Target, a ThiS family protein from an unclassified Bacteroidota bacterium: MASVKLVFFSAAAEATGFSEEQKVAVDTDSIRTELNLQFPNLGKLNYAIAVNHKLVNGNFLLADGDVVAILPPFSGG

Starting binder, a 124-residue nanobody: QVQLVESGGGLVQAGDSLRVSCAGSGFTFSKYALGWFRQAPGKEREFVASILPDDYDLYADSVRGRFTISRDNAESMMYLQMNSLKPEDTAVYYCAAPLPWGPGLDEESIYDYWGQGTQVTVSS

Co-folded model of the target and the binder:
């Protein structure tokens, strides 16, 4: 279990009501599962996860002090 | 209609810095994620960096800490500042823009618009 900071951008911040939140989690899969359950409107978005500015394509083990960015889809104009 | 044009490539020595630029037209620059990819001779095109509409930046591990992506939405320009260049950074650098939607910002398949590329050569 790691103590991490979640940062919510754009539509993700609107869907959760937070710009950031401290969380204890083991990995990014558990973050995604918990967020989708806790915030149904976030779960409706096809968001990406980045850890310390690196996009995560699979499951990533978290370490204390990691910054986990929740990056919602974006639309062109 | 959508166009992306890279510039600023050149020949530099290992350890040098170089900034490449991407001029965009035909779309609202501030509303897209934008990316830099590169392709070395005989290799597949690989992700370098991307920047989101809210300016969150993403990097490949091989360049994180050395490269900085940025943009100027008013001028419709994106930049890649490349510091501490190595011979393995030698490649054609492409700017790209996805149509909206989806994770996978490090995957070239989500990007619909591409520039022609600018050559960066780093000699030892």
């Amino acid at each position: 279990m790691a103590s991490v900071k979640l940062v919510f951008f754009s539509a993700a911040a609107e869907a959760t009501g937070f710009s950031e939140e401290q969380k204890v989690a083991v990995d990014t899969d558990s973050i995604r599962t918990e967020l989708n359950l806790q915030f149904p409107n976030l779960g409706k978005l096809n968001y990406a996860i980045a850890v310390n500015h690196k996009l995560v394509n699979g499951n990533f083990l978290l370490a204390d002090g990691d910054v986990v960015a929740i990056l919602p889809p974006f639309s062109g104009g | 209609q959508v166009q992306l044009v890279e510039s600023g490539g050149g020949l530099v020595q290992a350890g040098d810095s170089l900034r490449v630029s991407c001029a965009g037209s035909g779309f609202t620059f501030s509303k897209y994620a934008l990316g830099w990819f590169r392709q070395a001779p005989g290799k597949e095109r690989e992700f370098v960096a991307s920047i989101l509409p809210d300016d969150y930046d993403l990097y490949a591990d091989s360049v994180r800490g050395r490269f900085t992506i940025s943009r100027d939405n008013a001028e419709s320009m994106m930049y890649l500042q490349m510091n501490s260049l190595k011979p393995e950074d030698t490649a054609v650098y492409y700017c790209a823009a996805p149509l909206p939607w989806g994770p996978g910002l490090d995957e070239e398949s989500i990007y619909d618009y591409w520039g022609q590329g600018t050559q960066v050569t780093v000699s030892s």

The site lies on the target's β-sheet and the loops around it. The strands supply a hydrophobic patch of Phe9, Ala48, Ala50, Ala69 and Leu71. The loops add Ser10, Asn46 and Tyr47, a mostly polar stretch from Asn52 to Asn57 that includes His53, Lys54 and Leu55, and a segment near the C-terminus made of Pro72, Pro73 and Phe74.

All structures and outcomes here come from a prediction model, and real binding may differ. Residues are numbered straight along each chain, without an antibody numbering scheme. Each mutant is built on and compared with the parent, meaning the best design so far.

We begin with D112E in CDR3. The model cannot place the starting nanobody reliably on the target, so Asp112 has no known partner. Predicted affinity stays about the same, and the parent is kept. Glutamate carries the same charge on a slightly longer arm, and the binding position remains unsettled.

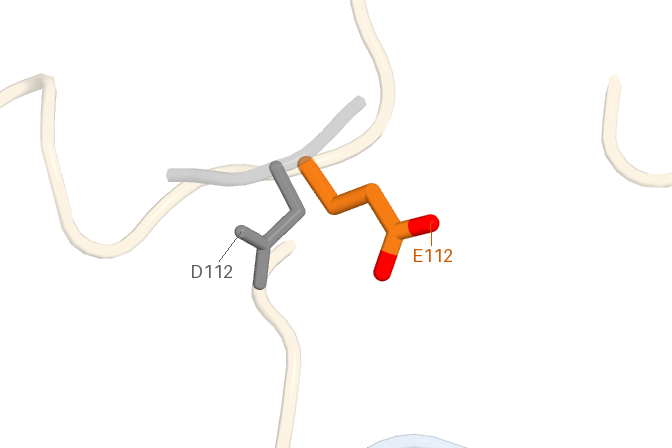
D112E, with no target residue near enough to draw; close-ups show the old side chain in gray, the new one in orange and target residues in blue. These views use one predicted model apiece and draw its polar contacts as dashes; the description keeps to bonds found in a majority of the models.

Y56F/L58T/G102Y/D106K changes two residues in CDR2 and two in CDR3, none with established contacts. This mutant is predicted to bind more weakly and is set aside. It has no dependable position either, so contacts cannot tell us which change matters.

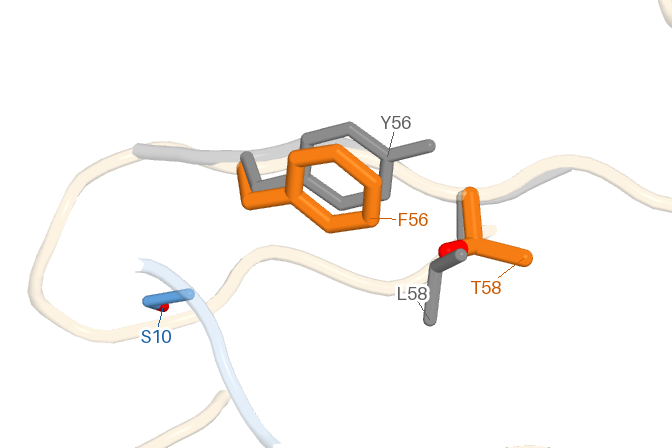
Y56F and L58T near the target's Ser10, with the parent laid onto the mutant's pose.

L58K takes one of those CDR2 positions alone, trading a leucine with no assigned partner for a positive charge. It scores below the parent. The placement is still uncertain, and the structure offers no explanation.

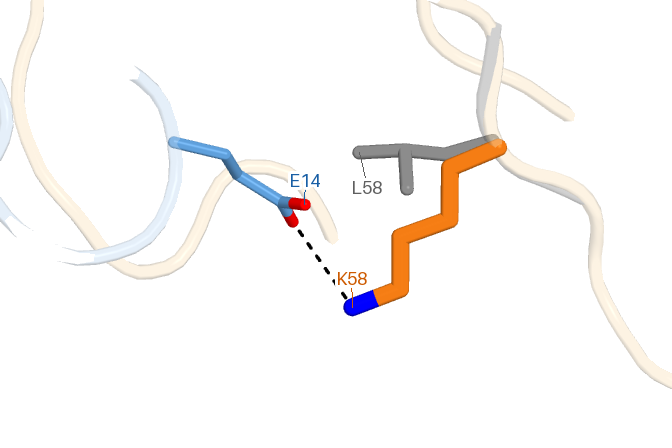
L58K near the target's Glu14, with the parent laid onto the mutant's pose.

L52R/Y56K/L58I/E107G brings two positive charges into CDR2, reshapes residue 58 and removes an acid from CDR3, again at positions whose partners are unknown. Predicted affinity falls, and the starting design stays. The complex remains too poorly defined to separate the four effects.

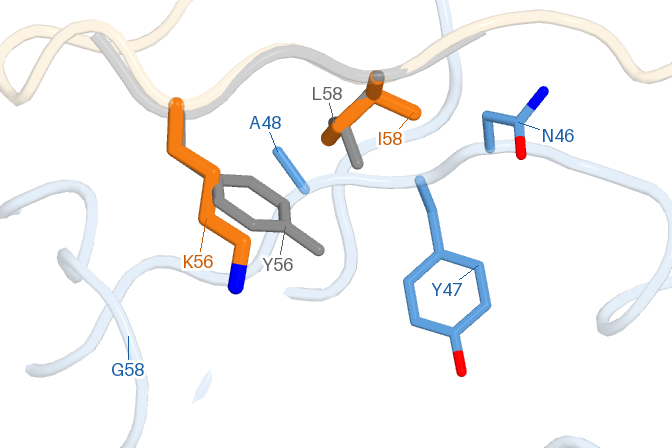
Y56K and L58I with the target's Asn46, Tyr47, Ala48 and Gly58, the parent laid onto the mutant's pose.

D54I replaces a CDR2 aspartate, likewise without known contacts, with a branched hydrocarbon side chain. The mutation is expected to enhance affinity, and this mutant becomes the parent. The nanobody now takes up a defined position, with Ile54 against the target's Phe9 and Phe74. Burying a carboxylate between aromatic rings would mean stripping away its water with little in return, which probably explains why isoleucine suits this spot better.

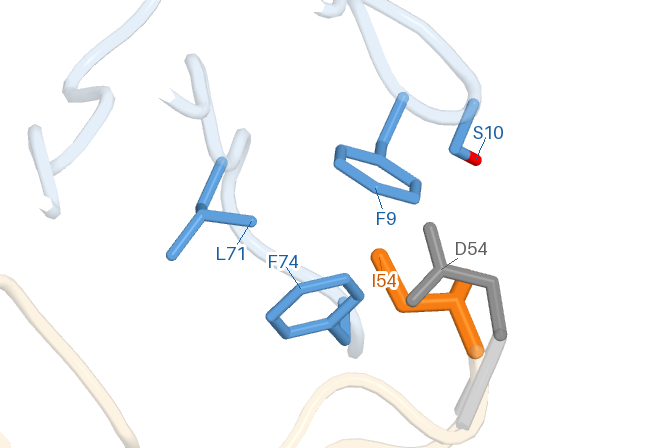
D54I with the target's Phe9, Ser10, Leu71 and Phe74.

Y59M alters a CDR2 tyrosine whose backbone hydrogen-bonds to the backbone of the target's His53. It is predicted to be harmless but no improvement, so the parent keeps its tyrosine. Met59 makes the same bond. A link between two main chains needs no particular side chain, which likely accounts for the tolerance.

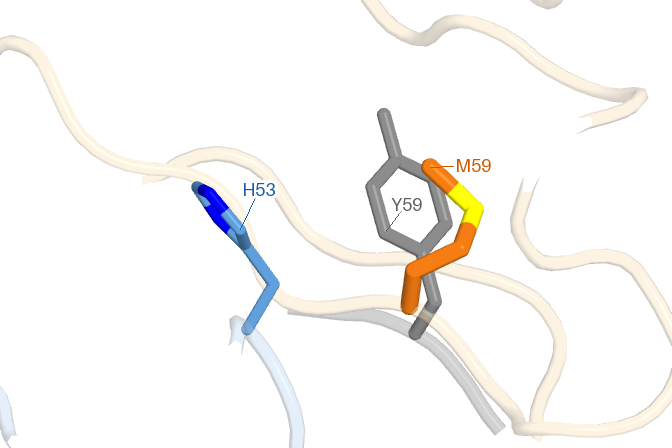
Y59M beside the target's His53.

Y56W enlarges a CDR2 ring that rests against the target's Phe9, Ala50, His53, Ala69 and Leu71 and makes a hydrogen bond to the backbone of that histidine. The mutant is predicted to bind much more weakly and is dropped. With tryptophan, the model can no longer dock the nanobody convincingly. The two alanines appear to floor a shallow hollow that fits tyrosine closely, and a bulkier double ring without the hydroxyl may not settle into it.

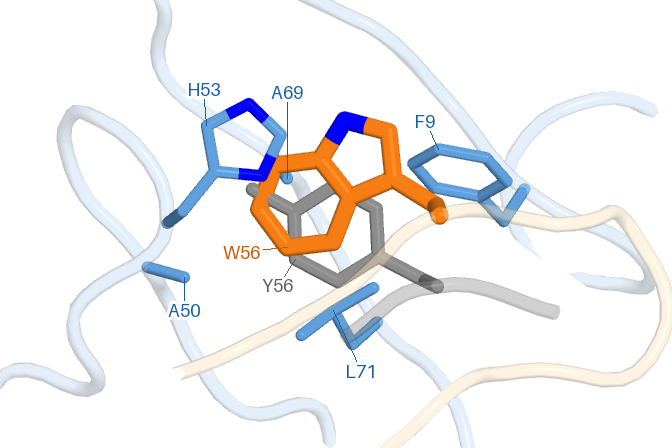
Y56W with the target's Phe9, Ala50, His53, Ala69 and Leu71.

Y56S/W101I/P103S/G104S changes the same tyrosine along with three CDR3 residues. In the parent, Trp101 lies against the target's Pro72, Pro73 and Phe74, Pro103 meets the target's Asn46, and Gly104 grazes its Leu55 and Asn57. Predicted affinity falls sharply, leaving the parent in place. The defined binding position is gone. Removing two large aromatic surfaces is a plausible cause, though replacing proline and glycine could also reshape the loop.

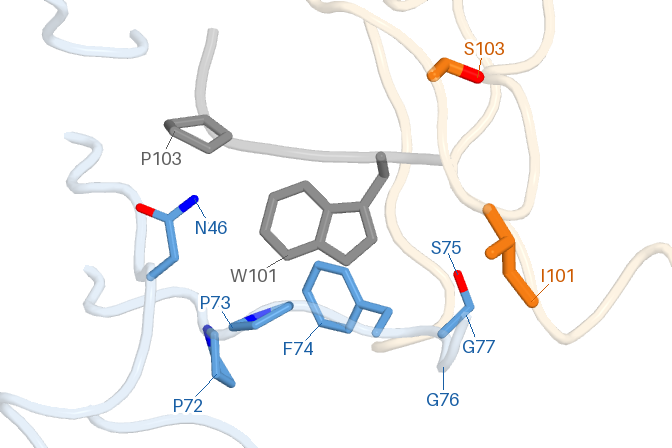
W101I and P103S laid onto the parent's pose, with the target's Asn46 and its segment from Pro72 to Gly77.

L105D puts an acid in place of a CDR3 leucine that only brushes the target's Leu55. The change is predicted to be harmful and is not kept. The mutant's placement becomes unreliable, which so light a contact hardly explains. The leucine may help hold CDR3 in shape.

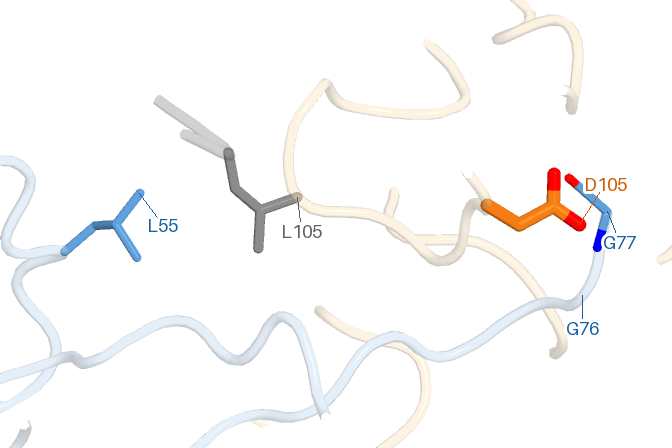
L105D laid onto the parent's pose, with the target's Leu55, Gly76 and Gly77.

K31S shortens a CDR1 lysine that makes glancing contact with the target's Phe74 and Ser75. It scores far below the parent, and the lysine stays. Once more the model finds no convincing complex. Lysine's long hydrocarbon stem can lie along an aromatic ring where serine would fall short, but the contacts do not account for a loss this large.

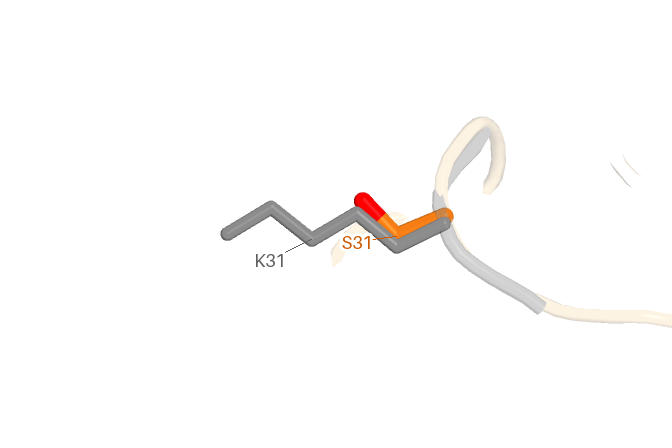
K31S laid onto the parent's pose, with no target residue near enough to draw.

G104V adds a branched side chain to the CDR3 glycine at the edge of the target's Leu55 and Asn57. This is expected to reduce affinity greatly, so the parent is unchanged. The mutant has no settled position. Glycine allows tight turns and close backbone approaches, and valine may prevent either.

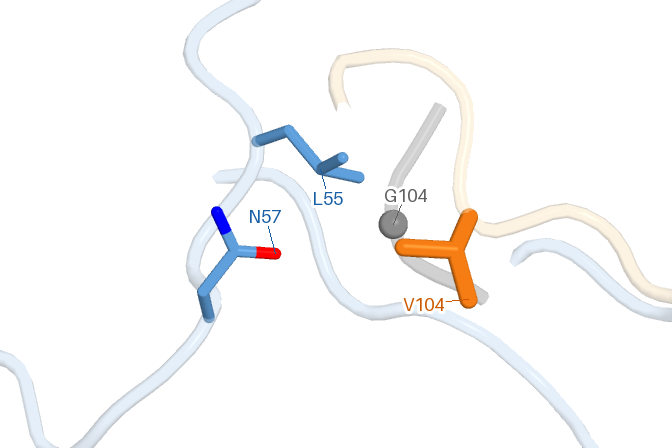
G104V laid onto the parent's pose, with the target's Leu55 and Asn57.

P53W/D55N/P98T/P100K replaces three prolines and neutralizes an aspartate. Pro53 in CDR2 touches the target's Phe74, while the other three residues have no consistent contact with the target. The mutant is predicted to bind more tightly, and all four mutations pass into the new parent.

Trp53 keeps the contact with the target's Phe74, and the other new residues still have no regular partners. Some interactions even disappear: the hydrogen bond from Tyr56 and the packing of Leu58, both with the target's His53, and the contact of Pro103 with the target's Asn46. A broader ring at position 53 or altered loop shapes could be responsible for the gain, but no single mutation can take the credit.

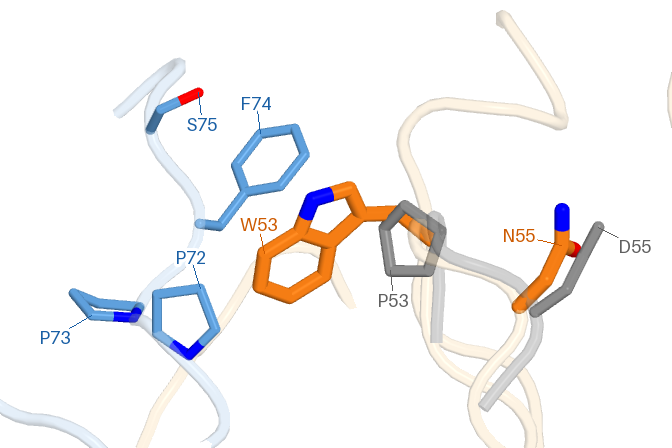
P53W and D55N with the target's Pro72, Pro73, Phe74 and Ser75.

Y56N swaps the CDR2 tyrosine, still nestled among the target's Phe9, Ala50, His53, Ala69 and Leu71, for a small amide. Predicted affinity falls steeply, and the tyrosine is retained. The nanobody loses its defined placement. Asparagine can form hydrogen bonds but cannot cover this hydrophobic surface. Since the larger tryptophan also fares badly, the hollow seems to want a ring of about tyrosine's size.

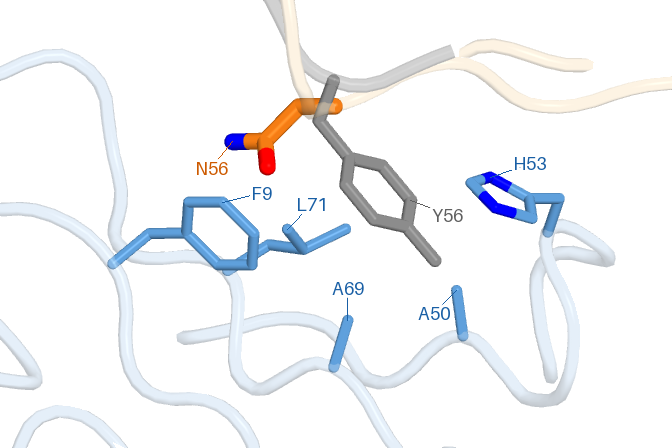
Y56N laid onto the parent's pose, with the target's Phe9, Ala50, His53, Ala69 and Leu71.

A33T slightly enlarges a CDR1 alanine that makes no lasting contact with the target. The mutant is predicted to bind much more tightly and takes over as parent. Thr33 has no steady partner on the target either, but CDR2 gains several. Trp53 now meets the target's Ser10 and hydrogen-bonds to the backbone of its Pro72, and Ile54 reaches the target's Leu71. The threonine probably works indirectly, supporting the neighboring loop so that its side chains sit better.

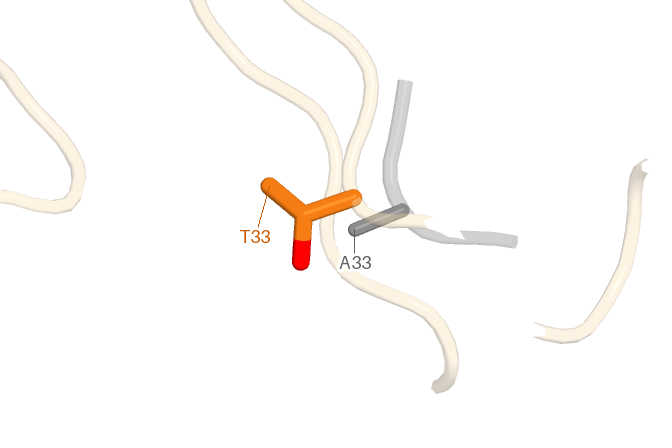
A33T, with no target residue near enough to draw.

W53P/D106E/I110S/D112E restores the original proline in CDR2 and makes three changes in CDR3. Trp53 currently spans the target's Ser10, Pro73 and Phe74, in addition to its hydrogen bond with Pro72. Asp106 leans on the target's Leu55 and hydrogen-bonds to its Asn57, while Ile110 and Asp112 have no regular target contacts. The combination is expected to reduce affinity substantially and is discarded.

Pro53 reaches only the target's Phe74. Glu106 stays against the target's Leu55 but trades the bond to Asn57 for a salt bridge with the target's Lys54. Elsewhere, Lys31 lets go of the target's Phe74 and Ile54 of its Leu71, while Trp101 gains contact with Phe74 and loses a hydrogen bond to the backbone of the target's Asn46. Losing tryptophan's broad face and its NH donor is a likely contributor, though the four mutations are not separated. The new salt bridge does not rescue the set.

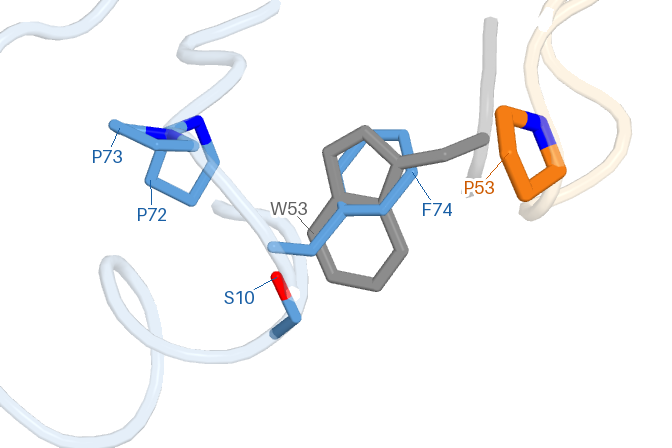
W53P with the target's Ser10, Pro72, Pro73 and Phe74.

I54Q gives a polar side chain to the CDR2 position that sits against the target's Phe9 and Leu71. It is predicted to be very harmful, so isoleucine stays. Gln54 finds no stable partner, the nanobody shifts, and Asp61 in its framework stops packing against the target's Lys54. As with the original aspartate, a polar group seems poorly matched to this greasy patch.

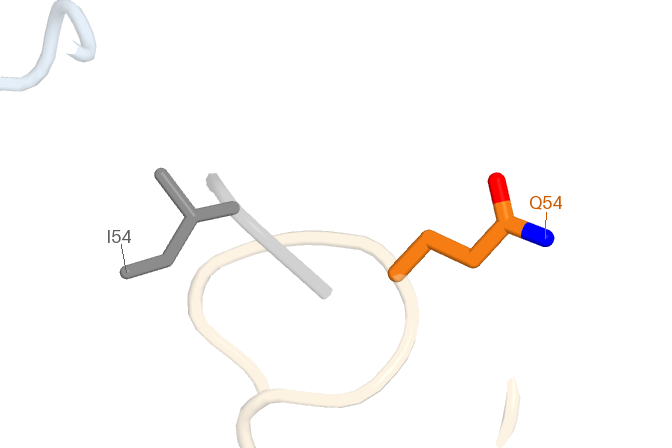
I54Q with the parent laid onto the mutant's pose and no target residue near enough to draw.

I54L/G104N/L105R/E107N exchanges that isoleucine for its isomer and rewrites part of CDR3. There, the backbone of Gly104 hydrogen-bonds to the target's Asn57, Leu105 skims the target's Leu55, and Glu107 just reaches Asn57. This mutant scores well below the parent, by a wide margin, and is not adopted. No reliable complex remains. Single mutations at 104 and 105 were each unfavorable earlier, so the CDR3 changes are reasonable suspects, and we cannot tell whether leucine alone would serve at 54.

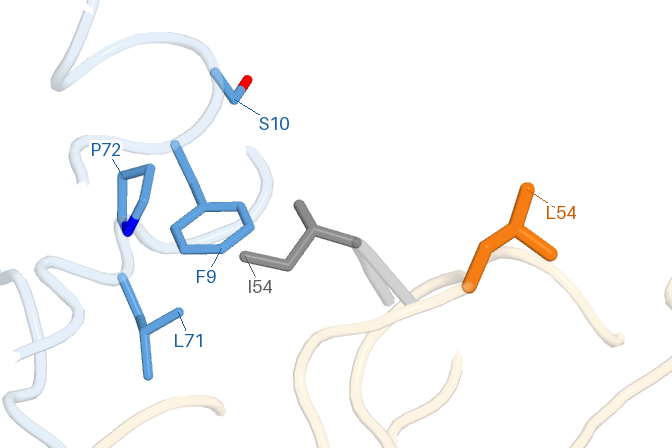
I54L laid onto the parent's pose, with the target's Phe9, Ser10, Leu71 and Pro72.

The best design overall carries A33T/P53W/D54I/D55N/P98T/P100K. It is predicted to bind much more tightly than the starting nanobody, and its interface is modelled with confidence.

Final binder: QVQLVESGGGLVQAGDSLRVSCAGSGFTFSKYTLGWFRQAPGKEREFVASILWINYDLYADSVRGRFTISRDNAESMMYLQMNSLKPEDTAVYYCAATLKWGPGLDEESIYDYWGQGTQVTVSS

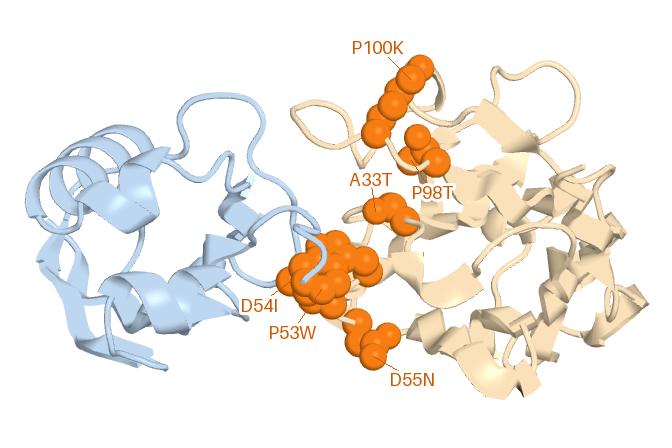
The final complex, with the target in pale blue, the binder in pale orange and the side chains that differ from the start as orange spheres.

For this target, the predictions favor a binder whose CDR2 covers the hydrophobic face of the sheet. Position 54 wants a nonpolar side chain such as isoleucine against the target's Phe9 and Leu71, with Leu52 also touching Leu71. Position 56 favors tyrosine over the target's two alanines, Ala50 and Ala69, and in the final model it again hydrogen-bonds to the backbone of the target's His53. Trp53 and Trp101 lay broad rings along the target's Pro73 and its neighbors, each adding a hydrogen bond to the target's backbone, although neither was tested alone. Lys31 is worth keeping beside the target's Phe74, and threonine is preferred to alanine at 33, apparently as a support.

The polar edge of the site is met largely by hydrogen bonds. The binder's Asp57 and the backbone of residue 59 bond to the target's His53, with Leu58 packed alongside, and position 59 accepts methionine as well as tyrosine. The binder's Asp61 forms a salt bridge with the target's Lys54, while Gly104 and Asp106 bond to the target's Asn57. The predictions argue against polar or charged residues at 54, a bulkier ring or a small polar residue at 56, serine at 31, a branched side chain at 104 and an acid at 105.